Side-chain changes in a minibinder against a putative pre-16S rRNA nuclease

A protein surface that mixes exposed nonpolar side chains with charged groups and open backbone poses a double problem: a binder must cover the greasy parts while repaying the polar parts for the water they lose. The target here, a putative pre-16S rRNA nuclease from Desulfovibrionaceae, offers such a surface to a 63-residue, two-helix minibinder.

Target sequence: MRFLAIDYGIKRCGIAVSDDGETFAFPRRTLERKTKALFFEELLHLAEEEQAGAIVVGLPLHTDGTECLMTTQTRHFVQSLKRRTALPVFWMNEVLSSAEAEGELAGMGLSPAKVKSVVDQQAAVLILESFLNQPAGRRVLA

Starting binder sequence: QPDVAEHLRNVAKEFEAALEQRKHENGGKTEEDEKENIRFASILALHALKRMILKLIEIAKAQ

This is the structural model for those sequences.
Amino acid sequence: MRFLAIDYGIKRCGIAVSDDGETFAFPRRTLERKTKALFFEELLHLAEEEQAGAIVVGLPLHTDGTECLMTTQTRHFVQSLKRRTALPVFWMNEVLSSAEAEGELAGMGLSPAKVKSVVDQQAAVLILESFLNQPAGRRVLA
Amino acid sequence: QPDVAEHLRNVAKEFEAALEQRKHENGGKTEEDEKENIRFASILALHALKRMILKLIEIAKAQ
């Protein structure tokens, strides 16, 4: 089954996808927030184009596992998403994924400006890798 | 065996997508913009290949 992972942000969402063998995760796109309707149309079109069988959404948490403002906003986003698709939607707890993605990209000799241009996609890769590394019975439906 | 052929096809897709995104962001098509777009897309493709290699090493060590 192919998964599409989302690093949700207020202004932008990073997208990653998996192979059908559920082994690899790779960056796919950064989607800009537009109108709610247009954003969901683009997102679900991308999910169809990539033949995704399910969606994974990072649930942002503080380093101690407590909830933050983005946790609430991400829960609201997922409720809206679930109303617009029949695809299963899963959670993956996410701590410091953007900072980790930024560190990886900077180590590749990219300038800070170029790192910022793709960090959301790479954060989505880290979310998806963490999800795929779980036993299938540990996957949490949203 | 992991589906390496599928992963390589996805890396190629990502390379093309990165080129298209940079072309849109640059707003133009100069020779220098094209060279910079290719360099950037190449770095991202190499990063994806590195992650694949590291994952394959993990799989080999688990056996």
């Amino acid at each position: 089954m192919r998964f599409l992972a989302i690093d949700y942000g207020i202004k932008r969402c990073g997208i990653a996808v998996s192979d059908d063998g559920e082994t690899f995760a790779f960056p796919r796109r950064t989607l800009e927030r537009k109108t709610k309707a247009l954003f969901f149309e683009e997102l679900l079109h991308l999910a169809e184009e990539e033949q995704a069988g399910a969606i994974v959404v990072g649930l942002p948490l503080h380093t101690d596992g407590t909830e933050c403002l983005m946790t609430t906003q991400t829960r609201h986003f997922v409720q809206s998403l679930k109303r617009r698709t029949a695809l299963p939607v899963f959670w993956m707890n996410e701590v410091l994924s953007s900072a980790e993605a930024e560190g990886e990209l900077a180590g590749m000799g990219l300038s800070p400006a170029k790192v910022k241009s793709v960090v959301d996609q790479q954060a989505a890769v880290l979310i998806l890798e963490s999800f795929l590394n779980q036993p299938a019975g540990r996957r949490v439906l949203a | 065996q992991p589906d390496v052929a599928e992963h390589l096809r996805n890396v190629a897709k990502e390379f093309e997508a990165a080129l298209e995104q940079r072309k849109h962001e640059n707003g133009g098509k100069t020779e220098e913009d094209e060279k910079e777009n290719i360099r950037f897309a190449s770095i991202l493709a190499l990063h994806a290949l590195k992650r694949m290699i590291l994952k394959l090493i993990e799989i080999a060590k688990a056996q």

All structures and binding outcomes are computed predictions, untested by experiment. Each variant is built on and compared with the working design, the best binder so far. Initially this is the starting sequence, which cannot be placed reliably on the target.

The first variant puts arginine in place of Pro2, in a binder loop, and glutamine in place of Arg51, in helix 2. Predicted binding moves downward. Neither version settles into a dependable position on the target, so contacts cannot explain the decline, and both mutations are dropped.

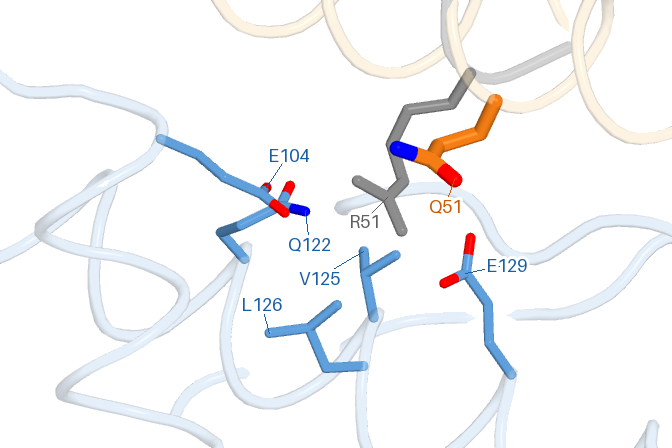
Glutamine in place of Arg51 near target Glu104, Gln122 and Glu129, with the old side chain gray, the new one orange and target residues blue. These views use one predicted model apiece and draw its polar contacts as dashes; the text counts only contacts that most of the models share.

Glycine in place of His7, in helix 1, amounts to a large upgrade in predicted binding. The binder now takes a defined position, with Gly7 just grazing target Phe24 and Phe26. Glycine offers no side chain and usually destabilizes helices, so the gain plausibly comes from removing bulk that holds the helix away from these rings. This variant becomes the working design.

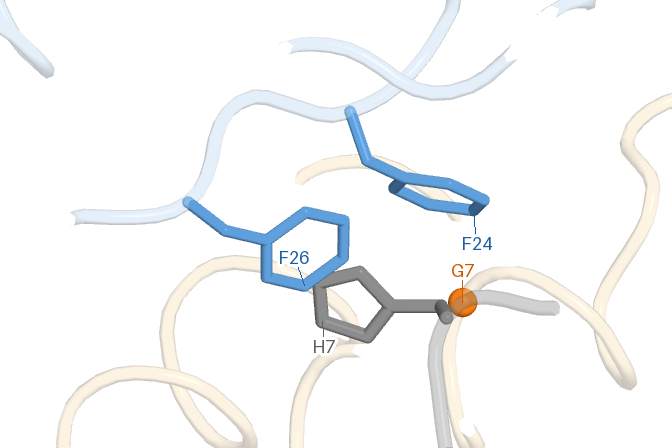
Glycine in place of His7 beside target Phe24 and Phe26.

Glutamate in place of His24, late in helix 1, seems to do nothing for modelled binding. Neither side chain keeps a lasting contact with the target. Elsewhere, binder Val11 gains packing against target Phe26 while binder His47 loses a hydrogen bond to target Gln122, changes that may offset each other. His24 stays.

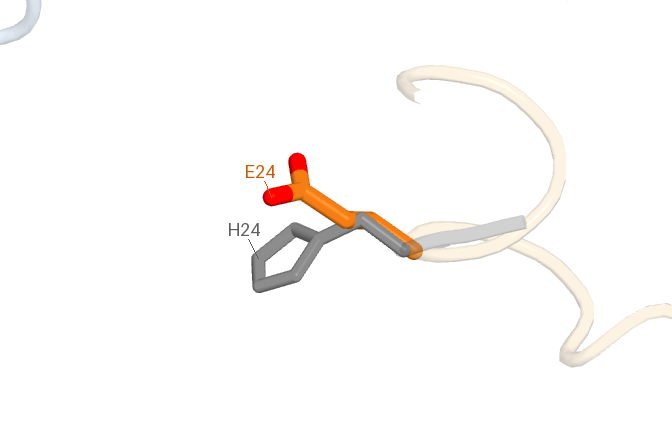
Glutamate in place of His24, with no target residue near enough to draw.

For threonine in place of Glu14, midway along helix 1, the computed result is much tighter binding. Glutamate only rests against target Pro27. Threonine keeps that contact and hydrogen bonds to the Pro27 backbone and to target Arg28. Binder Val11 also meets target Phe26, and binder Gln21 packs against target Thr30 and bonds to its backbone. A short hydroxyl-bearing side chain probably lets the helix lie close along this target strand. Thr14 is carried forward.

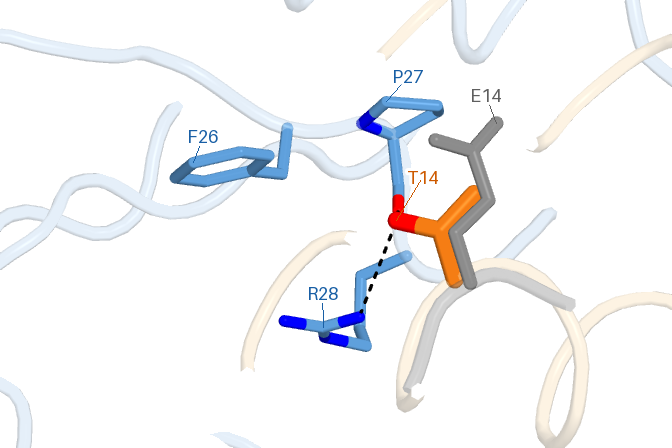
Threonine in place of Glu14 beside target Phe26, Pro27 and Arg28.

With tryptophan in place of Asn10, in helix 1, predicted binding goes down. Asparagine lies against target Phe26 and hydrogen bonds to Arg28. The indole spreads over target Val17, Asp19, Phe26 and Glu50 but gives up that bond. Binder Val11 and Lys13 also lose their packing, and Thr14 its bond to the target backbone, suggesting that the large ring displaces its neighbours. Asn10 stays.

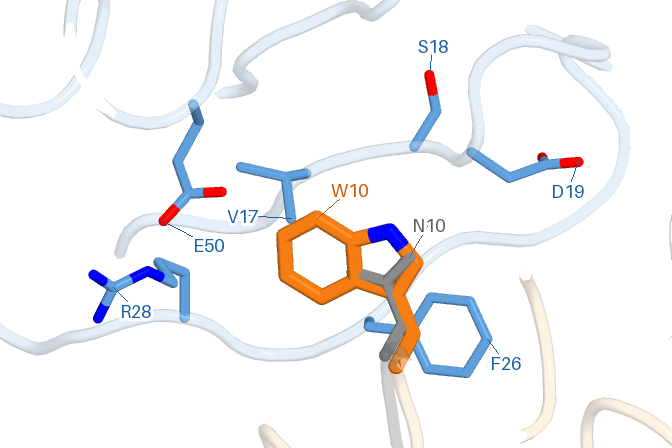
Tryptophan in place of Asn10 among target Val17, Asp19, Phe26, Arg28 and Glu50.

Aspartate in place of Lys13 with isoleucine in place of Gln21, both in helix 1, counts as a large predicted downgrade. Lysine packs against target Arg28, which aspartate scarcely reaches. Glutamine hydrogen bonds to target Gln121 and the Thr30 backbone, whereas isoleucine has no polar group and simply leans on target Arg29. This pair alone cannot show which loss matters more, and neither mutation is kept.

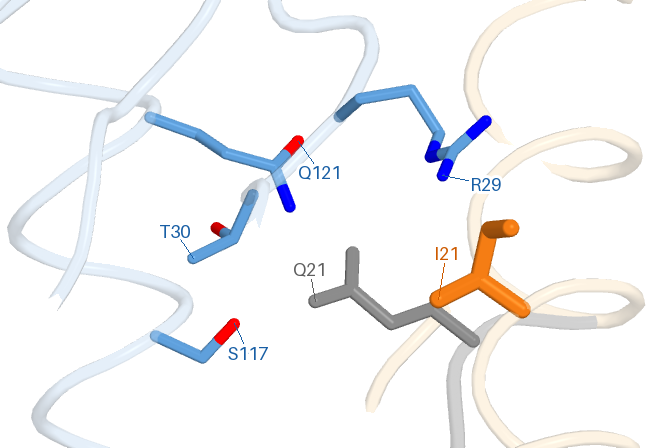
Isoleucine in place of Gln21 near target Arg29, Thr30, Ser117 and Gln121.

Glycine in place of Arg22, in helix 1, with tyrosine in place of His47, in helix 2, appears to help predicted binding. Position 22 is marginal either way, brushing target Ser117 before and Lys114 after. Position 47 shifts its packing from target Met108 to Gln122 and Val125, a helical surface that may suit the longer ring. Binder Gln21 gains contacts with target Arg29 and Ser117, although binder Arg51 loses a salt bridge to target Glu104 and binder Glu25 approaches the like-charged target Glu32. Both mutations enter the working design, their separate contributions unresolved.

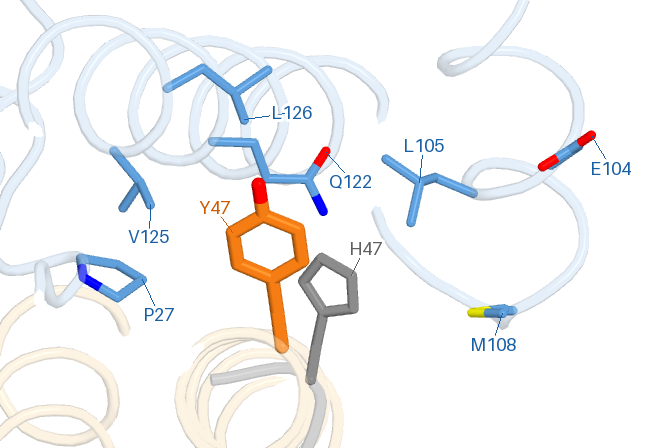
Tyrosine in place of His47 near target Met108, Gln122 and Val125.

Valine in place of Gly7 with tyrosine in place of Phe40, in helix 2, is computed to weaken binding. Valine makes fuller contact with target Phe24 and Phe26. Tyrosine retains the ring's packing against target Lys114, Ser117 and Val118 and hydrogen bonds to Ser117 and Gln121, but binder Gln21 loses its bonds to those same residues. Competition for polar partners or renewed crowding at position 7 could be responsible. The pair is set aside.

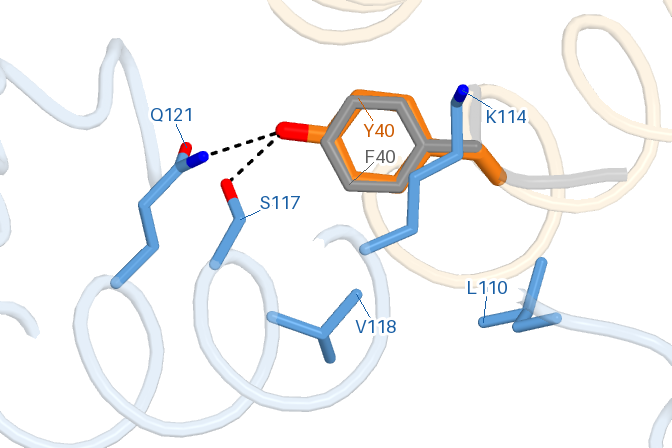
Tyrosine in place of Phe40 near target Lys114, Ser117, Val118 and Gln121.

Tyrosine in place of Ala48 and tryptophan in place of Lys55, both in helix 2, send predicted binding sharply downward. Tyrosine extends alanine's contact with target Pro27 to Val125 and Gln122. Tryptophan, like lysine, covers target Thr23 and Phe24, but lacks the hydrogen bond to Asn133. Despite some new contacts elsewhere, binder Thr14 loses its bonds to target Pro27 and Arg28, so the added bulk may pry helix 1 off the strand. Neither mutation is retained.

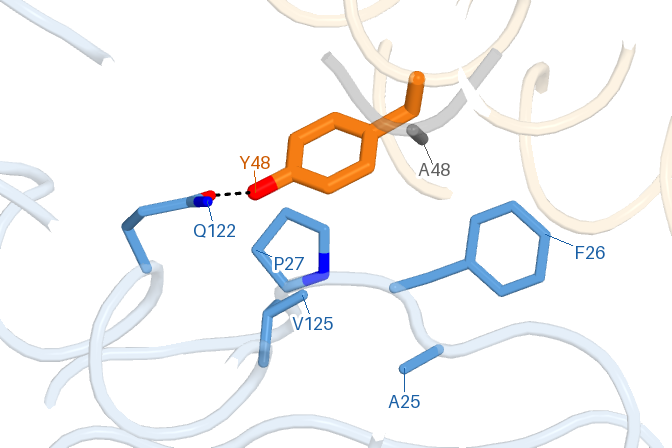
Tyrosine in place of Ala48 near target Pro27, Gln122 and Val125.

Aspartate in place of Lys13, this time alone, can be regarded as neutral for predicted binding. Lysine's packing against target Arg28 and its salt bridge to Glu50 give way to a backbone hydrogen bond with Arg28, and binder Glu6 loses its salt bridge to target Arg2. This tolerance points to isoleucine at position 21 as the likelier cause of the earlier paired decline, although the working design has since changed. Lys13 stays.

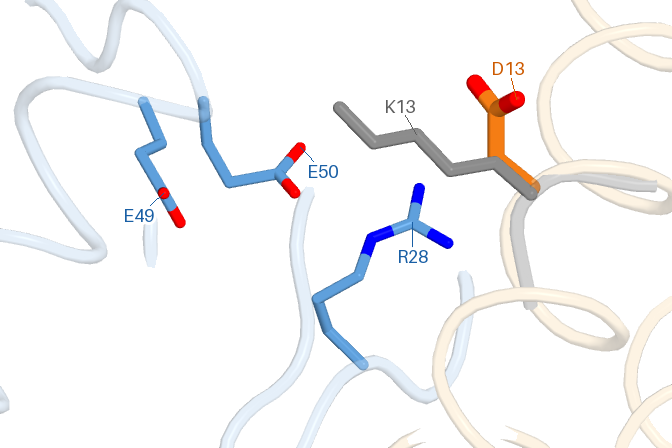
Aspartate in place of Lys13 near target Arg28, Glu49 and Glu50.

Valine in place of Pro2 seems to make no real difference to modelled binding. Both small nonpolar residues sit against target Phe24, and valine also reaches Thr23. Either apparently serves at this loop near the binder's amino terminus, and proline remains.

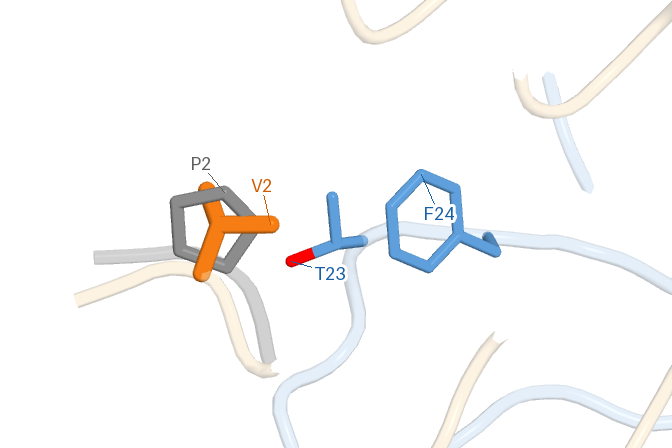
Valine in place of Pro2 beside target Thr23 and Phe24.

For asparagine in place of Thr14, the computation gives weaker binding. Threonine's hydrogen bonds disappear, and asparagine only skims target Phe26, Pro27 and Arg28. Binder Met52 gains contact with target Phe26, but binder Asn10, Lys13 and Gln21 each lose contacts along the strand. Polarity alone thus seems insufficient, and the placement of threonine's hydroxyl and methyl groups probably matters. Thr14 stays.

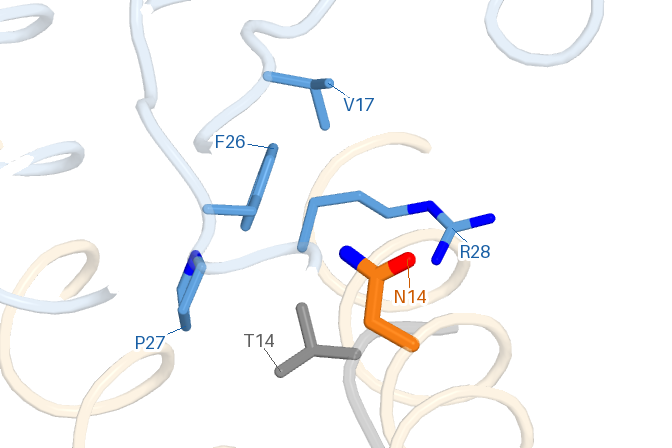
Asparagine in place of Thr14 near target Phe26, Pro27 and Arg28.

Lysine in place of Ala5, early in helix 1, leaves predicted binding about level. Neither residue engages the target consistently, as expected for a position facing solvent. Farther along, binder Gln21 loses packing against target Arg29 and binder Glu25 moves clear of target Glu32. The mutation is not adopted.

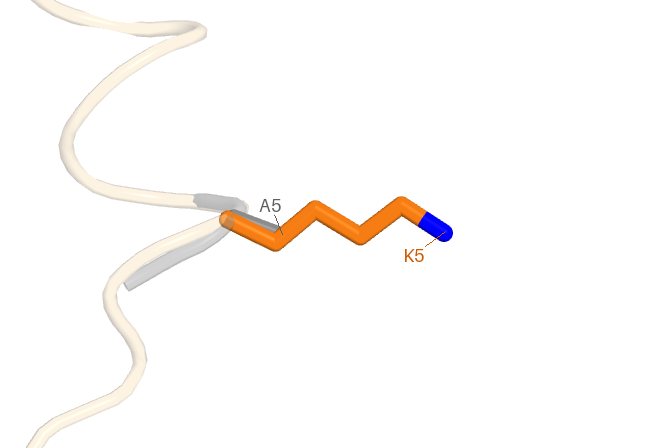
Lysine in place of Ala5, with no target residue within drawing range.

Glycine in place of Glu6, in helix 1, reads as a neutral mutation in the prediction. Glutamate forms a salt bridge with target Arg2 and a hydrogen bond to the Asp20 backbone, but also presses against negatively charged Asp19. Glycine makes none of these contacts, so attraction and repulsion may roughly cancel at this site. Glu6 remains.

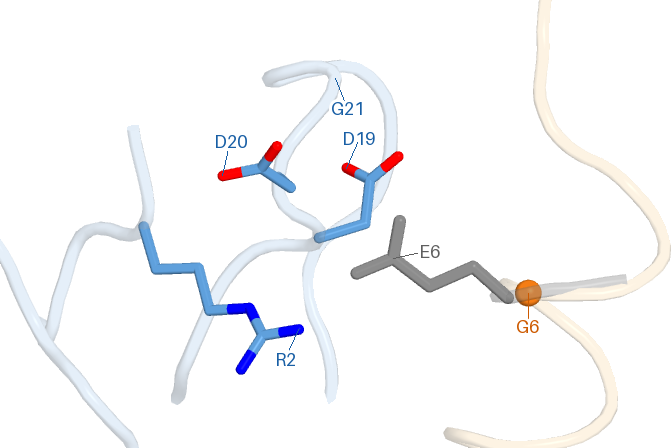
Glycine in place of Glu6 near target Arg2, Asp19 and Asp20.

Lysine in place of Glu6 with tyrosine in place of Arg51 appears to hurt predicted binding. Lysine trades glutamate's contacts for a salt bridge to target Asp20. Tyrosine gives up arginine's salt bridge to target Glu129, packs against Pro27 and Val125, and hydrogen bonds to Gln122. Binder Tyr47 shifts from target Val125 to Val118, which binder Ile43 no longer contacts. Disturbed packing along helix 2 is a plausible cause, but the charge reversal at position 6 may contribute. Both mutations are dropped.

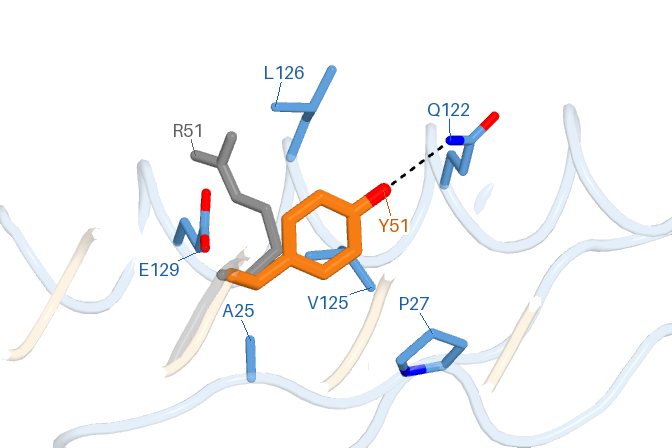
Tyrosine in place of Arg51 near target Pro27, Gln122, Val125 and Glu129.

Serine in place of Gln21 with proline in place of Ile59, late in helix 2, yields weaker computed binding. Serine seems too short to bridge target Thr30, Ser117 and Gln121 as glutamine does, and merely brushes Arg29. Proline loses isoleucine's faint contact with target Thr23 and may distort the helix. A new salt bridge from binder Glu25 to target Lys114 does not make up the difference, and the working design stands.

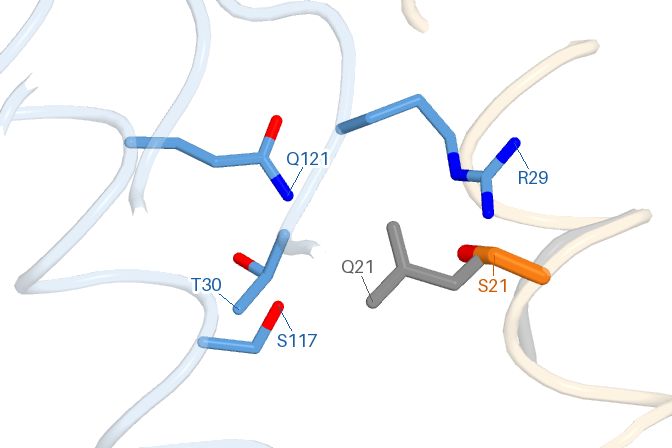
Serine in place of Gln21 near target Arg29, Thr30, Ser117 and Gln121.

With histidine in place of Lys13 and arginine in place of Met52, in helix 2, predicted binding falls steeply. Lysine contacts target Arg28 and Glu50, and methionine lies against target Phe24, but the variant has no reliable bound arrangement to compare. Since position 13 tolerates aspartate, the likelier cause is a charge introduced into the nonpolar contact at position 52, though that mutation is not tested alone. Neither is kept.

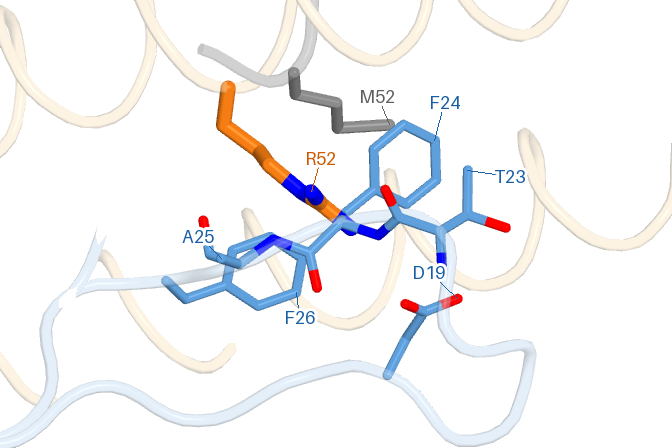
Arginine in place of Met52, laid onto the earlier design's pose, near target Thr23, Phe24 and Phe26.

Glutamine in place of Thr14 with isoleucine in place of Ala48 represents a large downgrade in modelled binding. Glutamine preserves the packing and backbone bond at target Pro27 but not the bond to Arg28, while isoleucine touches target Phe26 as well as Pro27. Helix 2 gains other contacts, yet binder Val11 and Gln21 lose contacts with the target strand. Enlarging both residues that meet Pro27 probably overfills the space around it. The pair is discarded.

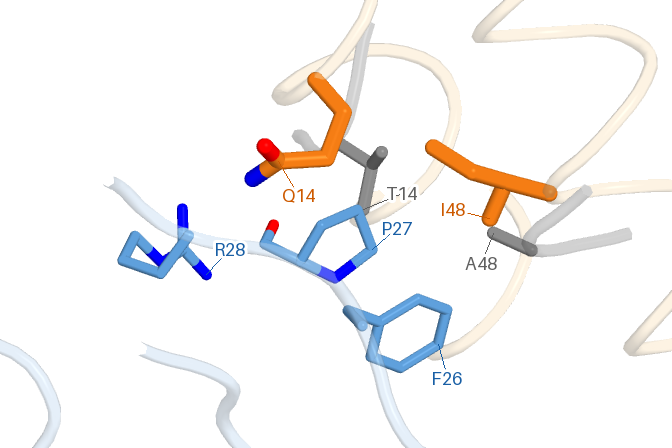
Glutamine in place of Thr14 and isoleucine in place of Ala48 beside target Phe26, Pro27 and Arg28.

Threonine in place of Asn10 with leucine in place of Glu36, early in helix 2, seems to harm predicted binding. Threonine stays against target Phe26 but loses the hydrogen bonding to Arg28, and binder Lys13 disengages from target Arg28 and Glu50. Glutamate packs against target Leu110, hydrogen bonds to Ser111 and pairs with Lys114, whereas leucine only grazes Gly109. Either loss of polar contacts could account for the result, and neither mutation is carried forward.

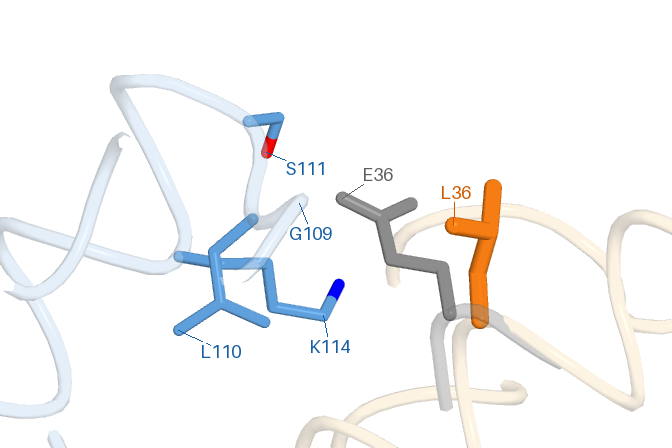
Leucine in place of Glu36 near target Gly109, Leu110, Ser111 and Lys114.

The best design overall carries glycine in place of His7, threonine in place of Glu14, glycine in place of Arg22 and tyrosine in place of His47. Its interface is modelled with confidence, and its predicted binding is far better than that of the start.

Final binder sequence: QPDVAEGLRNVAKTFEAALEQGKHENGGKTEEDEKENIRFASILALYALKRMILKLIEIAKAQ

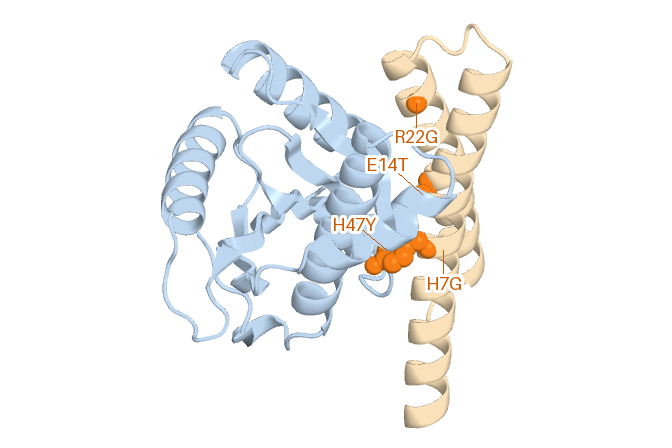
The whole final complex, with the target pale blue, the binder pale orange and side chains that differ from the start as orange spheres.

The predictions favor a binder whose first helix lies close against the target strand running from Phe26 to Thr30. The clearest preferences are for glycine at binder position 7, beside target Phe24 and Phe26, and threonine at 14, bonding to target Pro27 and Arg28. Asparagine at 10 is preferred to tryptophan, and paired mutations suggest that position 21 needs a long polar side chain such as glutamine to link the target's strand and helix.

On helix 2, where the evidence comes from paired mutations and modelled contacts, the favored design sets Phe40, Ile43, Leu44 and Tyr47 against the target surface around Val118 and Val125. It keeps a small residue at 48 and a nonpolar one at 52, with Glu36, Arg51 and Lys55 meeting target Lys114, Glu129 and Asn133, respectively. Binder positions 2, 5, 6, 13 and 24 each tolerate the single mutation tested. The predictions disfavor extra bulk around target Phe26 and Pro27, a probable charge mismatch at binder position 52, and large rings that gain contacts at the expense of the hydrogen bonds made by Asn10, Thr14 and Gln21.